User: How can a helical minibinder cover a site made largely of loops, where exposed hydrophobic side chains lie among charged ones? The target is a forkhead-associated protein from Chloroflexota.

Target sequence: MLCHSCRHQNMQGAIFCLSCGSSLLPQDRKRDTTAMLGARSAARTCADSAPDTASAPPLSERRIRATVLKNGRHISLPLAVPVLIGRQDSARGFFPDLDLNNDGGYDNGVSRRHARISVNGNAAYIEDLESANGTFINDQRIQPHTPQRLKASDELRLGSLVLRIEQI

Starting binder: SPFDEYEDIKEIQRNAYRMYNLMLFLLQSGYFDEYDLSQFKSFLDFYEKFAKEYPQYQEYYDALKKRYDELKRIYEERKRRNQ

Structure prediction before any mutation:
């Protein structure tokens, strides 16, 4: 499979490029606003060199920074694609983008698939994924599958584990 | 085999996509710690078993390991500087 971003020849059935990390799935190119590796608008491919009428800030520069309150750990993750938050379970093949196992996630009631952060326009949103112990913004529980605005200075609580949002 | 189902293979490769790109982001930003390395190591160990059963994916394991080794080298150098 040929990568349209860097033209590297990948094996048949590959879903991402070995060389540049770009998605090789057609639906990812149609739907995503920008992959962080490409730093491109949703309407662009690597074959286009010049900006045209495409609008969109470089989503690849968008990130979340947070602090785990109990242990002071600093988290920095890209927001170019949605961020899955939870506990890794390698035996069952669950690998969230933010793994809270080493932050006491199990003992604080964090689910394997707990919540997801995504960007729509200039705003960031968090959505509870039917977690066992709930997701809370500034002590207020959010409804499952109902995206809520998440801003800098918010306290995000996953079960009993609290993240302070420093930048988003 | 735990890897034989079509949907399991797709999900494994989606995880590899996310982990590979997260490692590239962290290499570029420079902000990562021992917990990030632990997360990637766990995924690498899982993917190594997968690639042994499906050797056509060995190149993806090698690429993931290369990025992990780069992160680990930077982390260890930072530890030496900070004593």
């Amino acid at each position: 499979m040929l990568c349209h971003s860097c033209r590297h020849q990948n094996m048949q059935g590959a879903i991402f490029c070995l060389s540049c990390g770009s998605s090789l799935l057609p639906q990812d190119r149609k739907r995503d606003t920008t992959a962080m590796l490409g730093a491109r608008s949703a309407a662009r491919t690597c074959a286009d060199s010049a900006p045209d009428t495409a609008s969109a800030p470089p989503l690849s520069e968008r990130r979340i920074r947070a602090t785990v309150l109990k242990n002071g750990r600093h988290i920095s993750l890209p927001l170019a694609v949605p961020v899955l938050i939870g506990r890794q379970d390698s035996a069952r093949g669950f690998f969230p983008d933010l793994d809270l196992n080493n932050d006491g996630g199990y003992d604080n009631g964090v689910s394997r698939r707990h919540a997801r952060i995504s960007v729509n326009g200039n705003a960031a949103y968090i959505e509870d994924l039917e977690s066992a112990n709930g997701t809370f913004i500034n002590d207020q529980r959010i409804q499952p599958h109902t995206p809520q605005r998440l801003k800098a200075s918010d306290e995000l609580r996953l079960g009993s584990l609290v993240l302070r949002i420093e930048q988003i | 085999s735990p890897f034989d189902e079509y949907e399991d293979i797709k999900e494994i490769q989606r995880n590899a996509y996310r982990m590979y790109n997260l490692m590239l982001f962290l290499l570029q930003s420079g902000y990562f710690d021992e917990y990030d390395l632990s997360q990637f190591k766990s995924f690498l160990d899982f993917y190594e078993k997968f690639a042994k059963e499906y050797p056509q994916y060995q190149e993806y394991y090698d690429a993931l390991k290369k990025r992990y080794d780069e992160l680990k080298r930077i982390y260890e150098e930072r530890k030496r500087r900070n004593q």

Model: It has to bury nonpolar surface while leaving charges a partner or access to water. Every structure and outcome here is computed, and none is measured. Each mutant is built from the incumbent, the best design so far, and compared with it.

User: What does changing the binder's methionine 19 to leucine do?

Model: It is predicted to destabilize the complex. Met19, in helix 1, only grazes target Phe95 and Pro96, yet the mutant has no reliable pose. Branched leucine may fit less easily than flexible methionine.

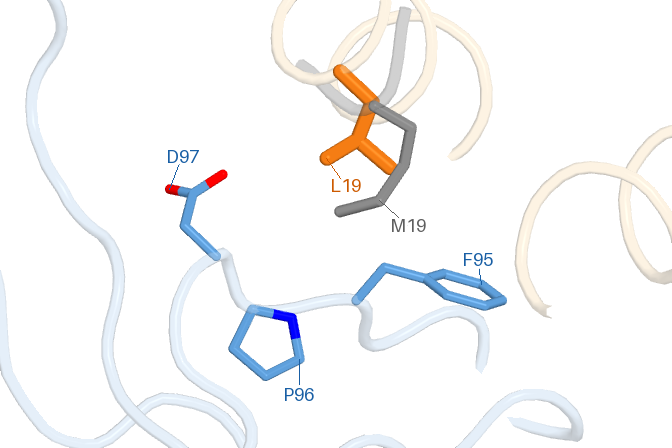
Methionine 19 to leucine near target Phe95 and Pro96, with the old side chain gray, the new orange and target residues blue. These views use one predicted model apiece and draw its polar contacts as dashes; some don't hold up in repeat predictions, and the text doesn't count them.

User: And tyrosine 17 to isoleucine, leucine 22 to alanine and tyrosine 60 to glutamate?

Model: A large predicted loss. Tyr17 lies against target Phe16 and Ser23, Leu22 against target Leu77 and Pro78, and Tyr60 against the target loop around Phe16. Shedding so much nonpolar surface may explain why the mutant cannot be placed confidently, though no single mutation can be blamed.

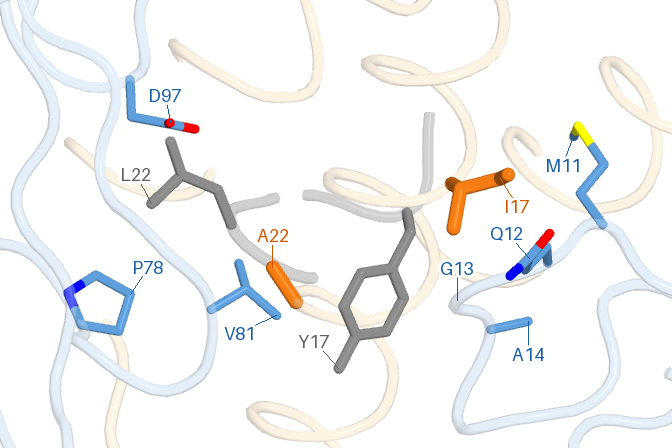
Tyrosine 17 to isoleucine and leucine 22 to alanine, with target Ala14, Pro78 and Val81.

User: Asparagine 21 to aspartate, with aspartate 36 to phenylalanine?

Model: The calculation disfavors the pair, leaving the pose uncertain. Asn21 hydrogen-bonds to the backbone of target Gly21, and Asp36 brushes target Arg73. Losing either an amide donor or a charge near arginine could matter.

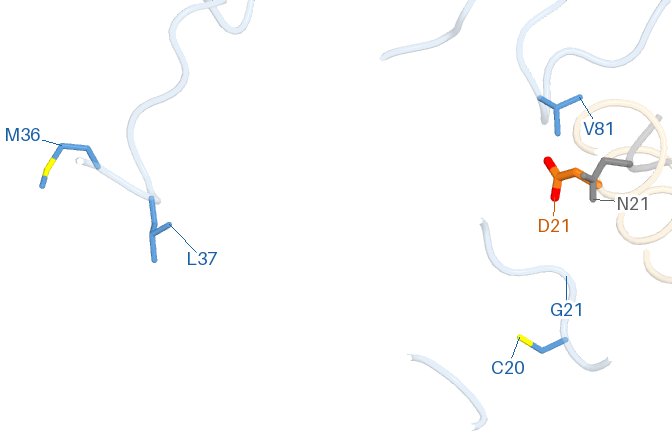
Asparagine 21 to aspartate beside target Cys20 and Gly21.

User: What about arginine 14 to threonine and arginine 67 to tryptophan?

Model: They are predicted to be strongly deleterious, with no dependable pose. Arg14 only skims target Ile15, Leu25, Gln27 and Asp28, and Arg67 hardly reaches target Ser19. Such light contacts don't explain the loss.

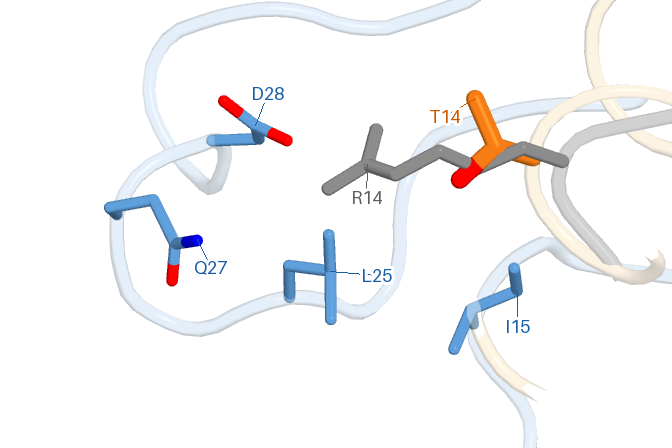
Arginine 14 to threonine near target Ile15, Leu25, Gln27 and Asp28.

User: Phenylalanine 43 to methionine, plus glutamine 56 to asparagine?

Model: This is a predicted loss, and the binder's placement is unresolved. Phe43, in helix 2, rests on target Phe95, while loop residue Gln56 grazes target Met11. Lost aromatic packing is a plausible cause, but is not isolated.

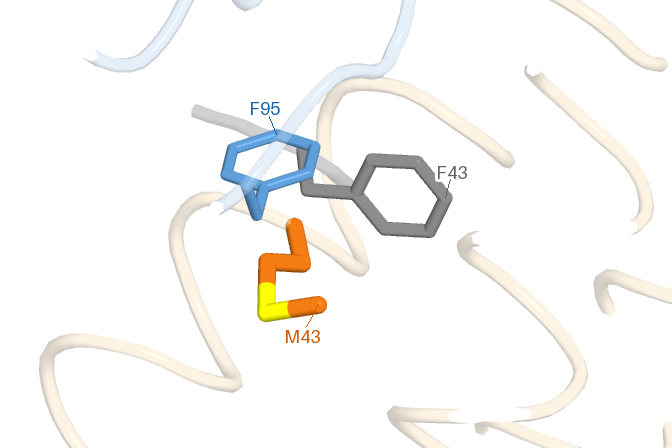
Phenylalanine 43 to methionine beside target Phe95.

User: Tyrosine 35 to glutamate?

Model: It is predicted to destabilize the complex greatly. Tyr35, in helix 2, leans on target Arg73 and Asn102. Glutamate yields no convincing pose, perhaps because it removes the ring and brings negative charge near target Asp99 and Asp103.

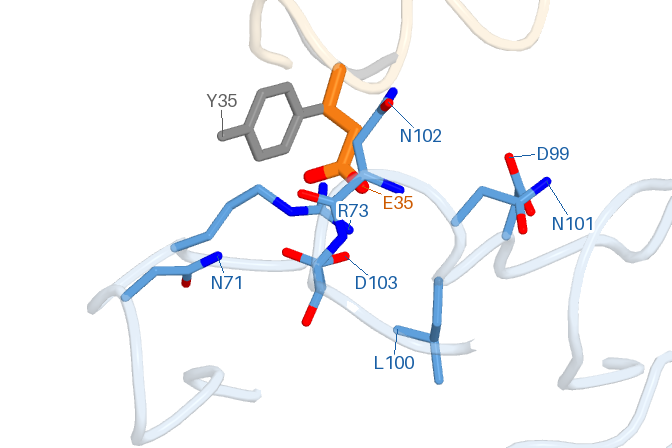
Tyrosine 35 to glutamate, laid onto the earlier pose, with target Arg73, Asp99, Asn102 and Asp103.

User: How about asparagine 21 to glutamine and aspartate 33 to serine?

Model: The combination is disfavored by the calculation. Serine cannot keep Asp33's salt bridge to target Arg73, and the longer glutamine may misplace the amide that bonds to target Gly21. Without a trustworthy pose, both explanations remain inferences.

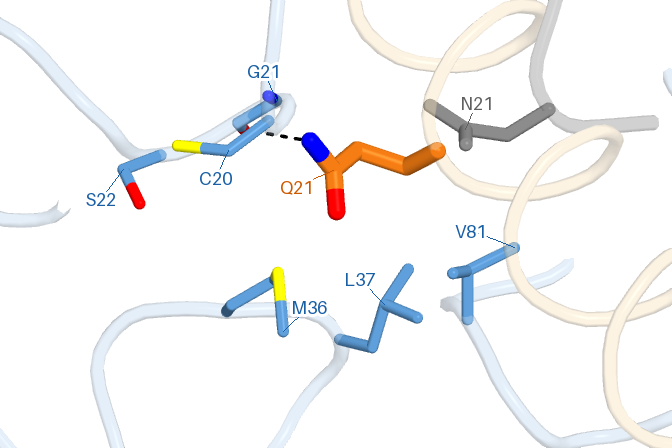
Asparagine 21 to glutamine near target Cys20, Gly21 and Ser22.

User: Phenylalanine 25 to isoleucine?

Model: This is predicted to stabilize the complex and becomes the incumbent. Phe25, in helix 1, sits against target Arg63, Leu77 and Pro78, whereas Ile25 meets target Ser60 and Ala80 in a shifted pose. Binder Asp33 and Tyr35 leave target Arg73, while binder Asp8 reaches target Arg92 and binder Glu11 reaches target Gly93 and Phe94. The gain may reflect this whole rearrangement.

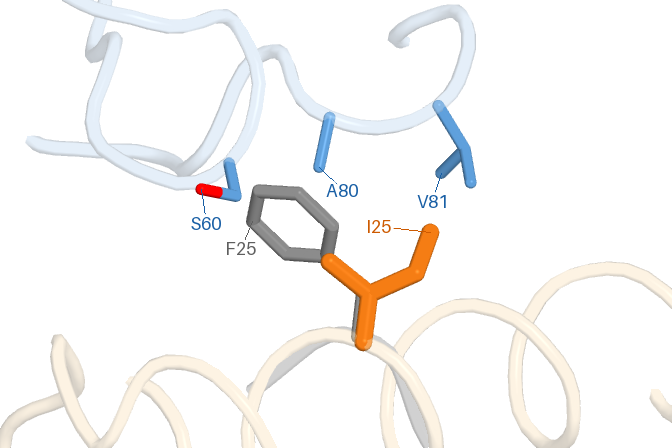
Phenylalanine 25 to isoleucine, the old binder laid onto the new pose, with target Ser60 and Ala80.

User: Asparagine 21 to glutamate, isoleucine 25 to phenylalanine and tyrosine 31 to glutamate?

Model: The calculation favors them, and all are carried forward. Loop residue Tyr31 lies against target Glu61 and Arg63; Glu31 instead forms salt bridges with target Arg63 and Arg65 and hydrogen-bonds to target Ser76. The pose shifts, restoring Phe25's original packing and the contacts with target Arg73, while binder Asp8 and Glu11 lose theirs. Glu21 gives up the hydrogen bond to target Gly21. Charge pairing plausibly helps, but the credit cannot be divided.

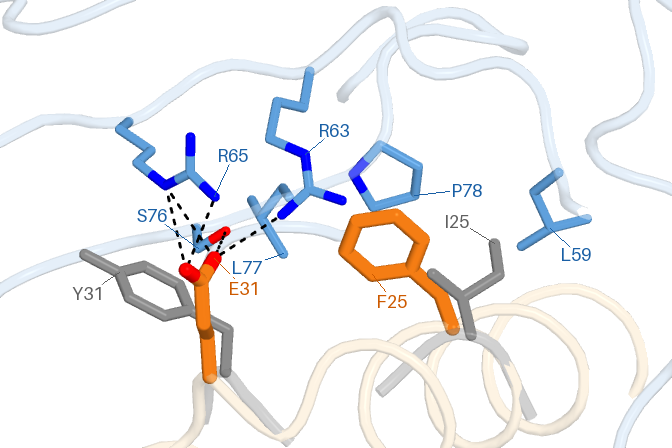
Isoleucine 25 to phenylalanine and tyrosine 31 to glutamate, the old binder laid onto the new pose, with target Arg63, Arg65, Ser76 and Pro78.

User: Asparagine 15 to phenylalanine?

Model: It is predicted to be highly deleterious. Asn15, in helix 1, nestles against target Phe95, and no clear pose survives its replacement. There may be too little room for another ring.

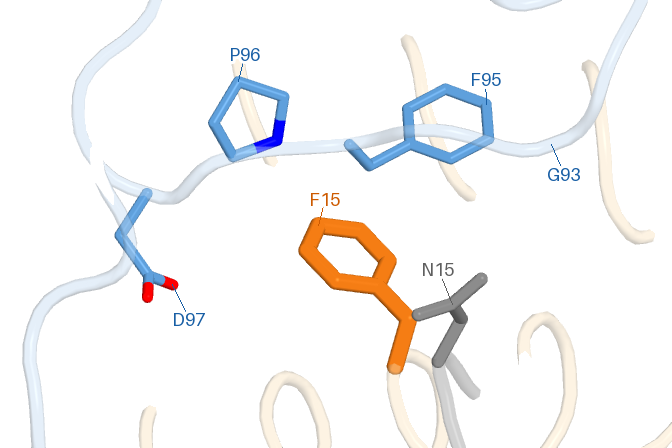
Asparagine 15 to phenylalanine near target Gly93 and Phe95.

User: What of alanine 16 to serine, glutamate 21 to isoleucine and serine 42 to asparagine?

Model: Together they give a large predicted loss. Ser16, like alanine, grazes target Phe16, Ile21 gains packing against target Gly21 and Val81, and Asn42 keeps the hydrogen bond to target Gln88. But the pose shifts, pulling binder Phe25 off target Arg63 and Leu77, which may outweigh the new contacts.

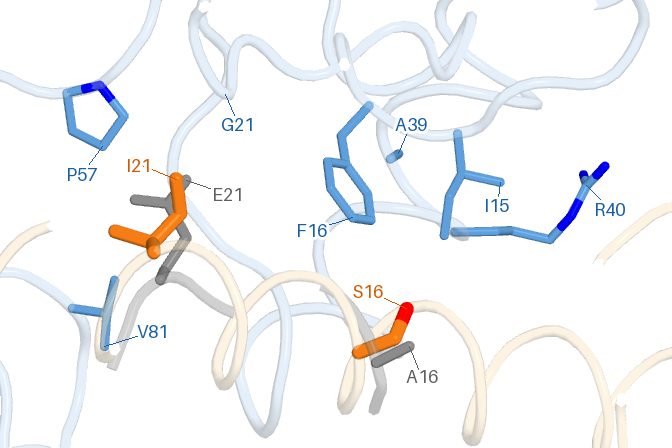
Glutamate 21 to isoleucine and alanine 16 to serine, with target Phe16, Gly21 and Val81.

User: Glutamate 31 to arginine?

Model: The calculation strongly disfavors it and finds no reliable pose. A positive side chain replaces the partner of target Arg63 and Arg65, probably turning attraction into repulsion.

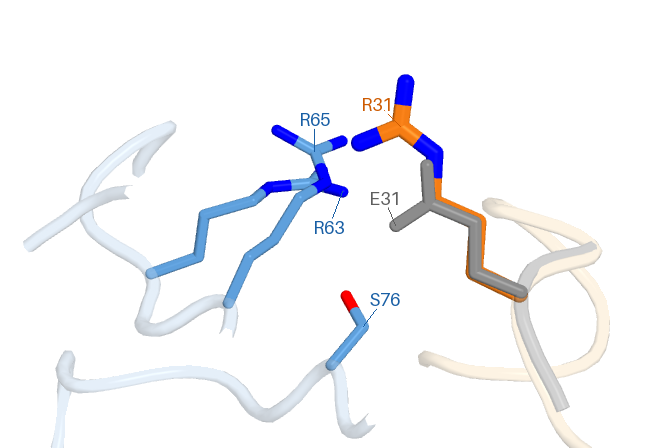
Glutamate 31 to arginine, laid onto the earlier pose, with target Arg63, Arg65 and Ser76.

User: Phenylalanine 25 to aspartate?

Model: This is predicted to destabilize the complex severely. Asp25 forms a salt bridge with target Arg63 and still touches Pro78, but loses Leu77; binder Tyr60 also loses its hydrogen bond to target Phe16. An ion pair apparently cannot replace nonpolar packing here.

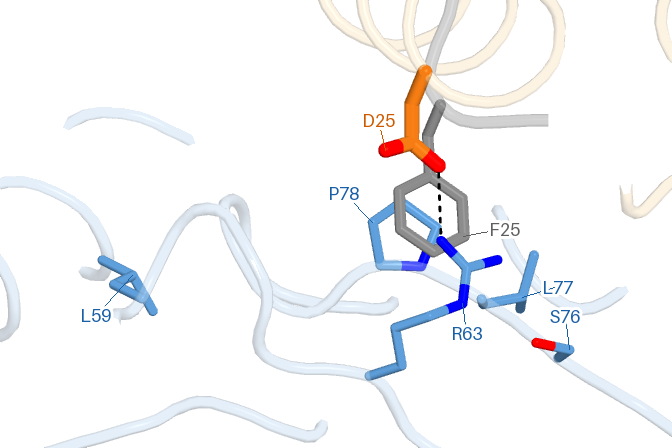
Phenylalanine 25 to aspartate near target Arg63, Leu77 and Pro78.

User: Tyrosine 60 to serine?

Model: A predicted gain, making this the incumbent. Tyr60, in helix 3, covers target Met11, Ala14, Phe16 and Leu18 and bonds to the Phe16 backbone. Ser60 instead touches target Ile15 and hydrogen-bonds to its backbone, while binder Leu64 reaches target Phe16. The smaller side chain may let the helix settle differently against this loop.

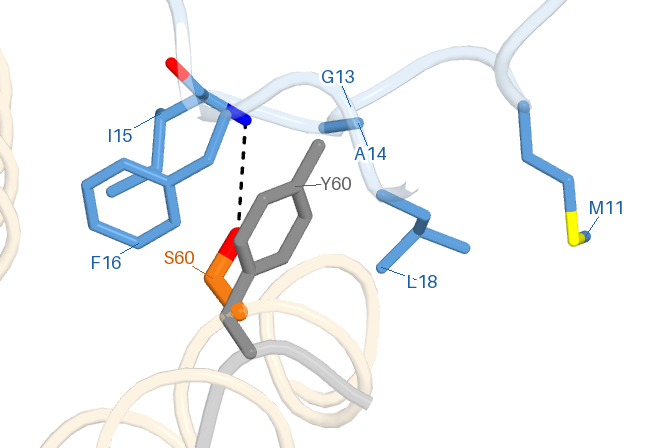
Tyrosine 60 to serine beside target Ile15, Phe16 and Leu18.

User: Glutamine 28 to glutamate, glutamate 31 to tyrosine and serine 60 to tyrosine?

Model: The set is predicted to be strongly deleterious, with no settled pose. Gln28 has no lasting target contact, while the reversions remove Glu31's salt bridges and Ser60's bond to target Ile15. Those losses may contribute, but their shares are unknown.

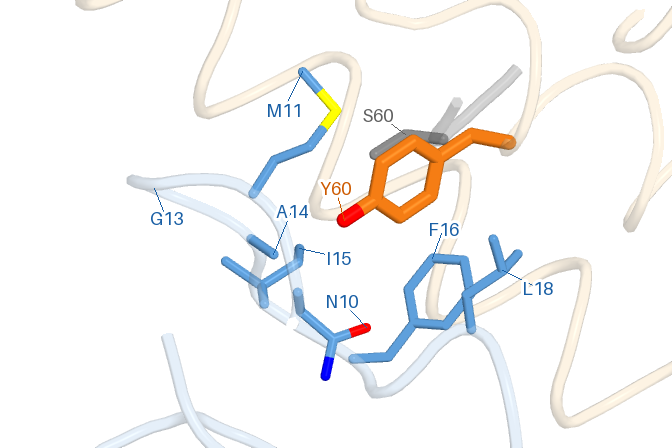
Serine 60 to tyrosine among target Met11, Ile15 and Phe16.

User: Phenylalanine 25 to methionine?

Model: The predicted loss is large, and the pose is uncertain. Flexible methionine may fail to reproduce the ring's fit against target Arg63, Leu77 and Pro78. Since isoleucine is favored in an earlier background, shape and context seem to matter beyond hydrophobicity.

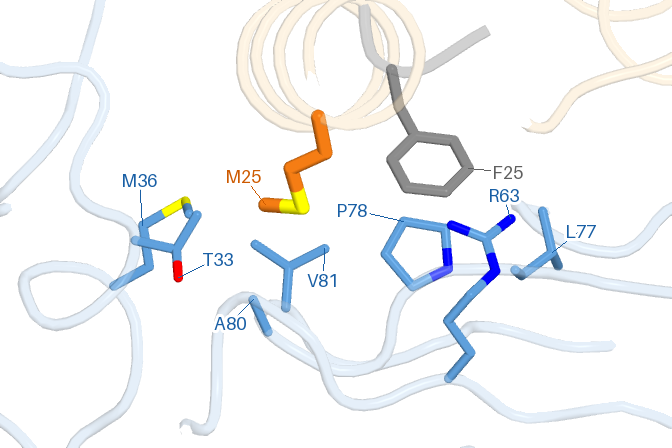
Phenylalanine 25 to methionine near target Arg63, Leu77 and Pro78.

User: Tyrosine 20 to glutamate with glutamate 59 to leucine?

Model: They are heavily disfavored by the calculation. Tyr20 covers target Phe16 and Gly21, whereas Glu20 meets target Ile15. Glu59 rests on target Met11 and Leu18, whereas Leu59 merely brushes target Leu25 and Gln27. In the shifted pose, binder Ser60 also loses target Ile15, suggesting a broadly disturbed fit.

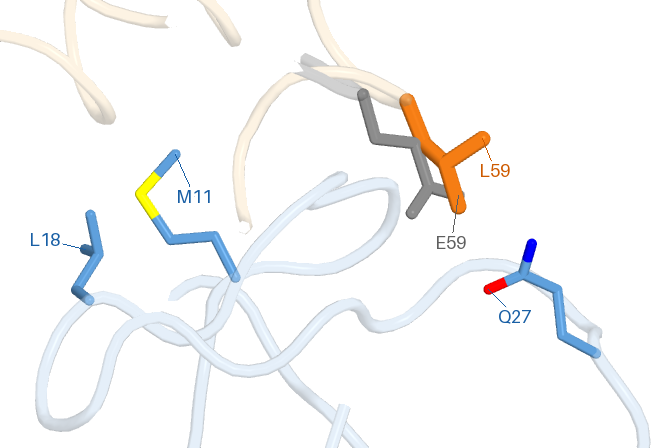
Glutamate 59 to leucine with target Met11, Leu18 and Gln27.

User: Arginine 14 to tyrosine and glutamine 39 to serine?

Model: The pair is predicted to be beneficial and is kept. Tyr14 drops arginine's faint contacts with target Leu25 and Gln27. In helix 2, Gln39 bonds to the backbone of target Pro96, Asp97 and Asp99; Ser39 bonds to the Asp99 side chain instead and retains its own backbone bond to target Gln88. Binder Phe46 loses target Ser90. A short hydroxyl may suit that carboxylate, but neither mutation is tested alone.

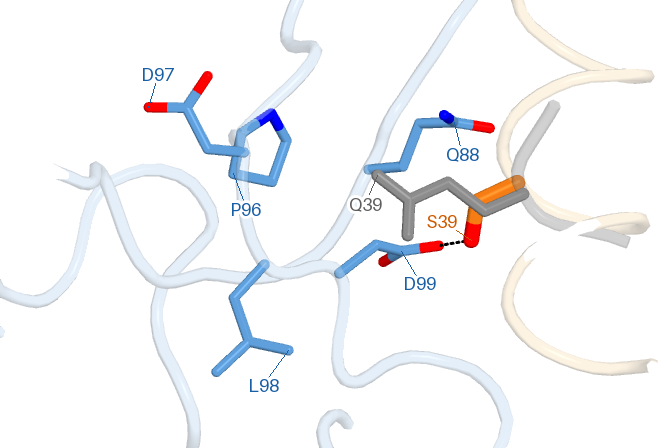
Glutamine 39 to serine near target Gln88, Asp97 and Asp99.

User: Which design is best overall?

Model: That mutant, a large predicted gain over the start. It carries arginine 14 to tyrosine, asparagine 21 to glutamate, tyrosine 31 to glutamate, glutamine 39 to serine and tyrosine 60 to serine.

Its sequence: SPFDEYEDIKEIQYNAYRMYELMLFLLQSGEFDEYDLSSFKSFLDFYEKFAKEYPQYQESYDALKKRYDELKRIYEERKRRNQ

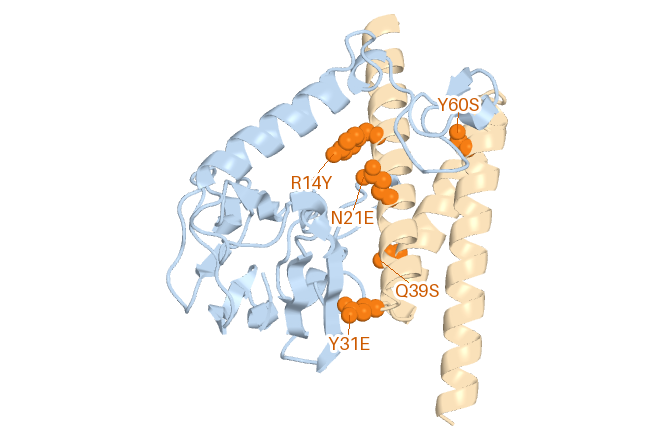
The whole final complex, target pale blue and binder pale orange, with side chains that differ from the start as orange spheres.

User: So what does this target want from a binder?

Model: The predictions favor acidic residues facing its arginines: binder Glu31 at target Arg63 and Arg65, and binder Asp33 and Asp36 at target Arg73, alongside the ring of binder Tyr35. They favor nonpolar cover from binder Leu22 and Phe25 around target Pro78, binder Met19, Phe43 and Phe46 around target Phe95, and binder Tyr17, Tyr20 and Leu64 over target Phe16, though many of these are never varied alone.

Compact polar side chains are favored at binder positions 15 and 60, and possibly 39. The predictions argue against positive charge at 31, aspartate or methionine at 25, glutamate at 35, leucine at 19 and a bulky ring at 15.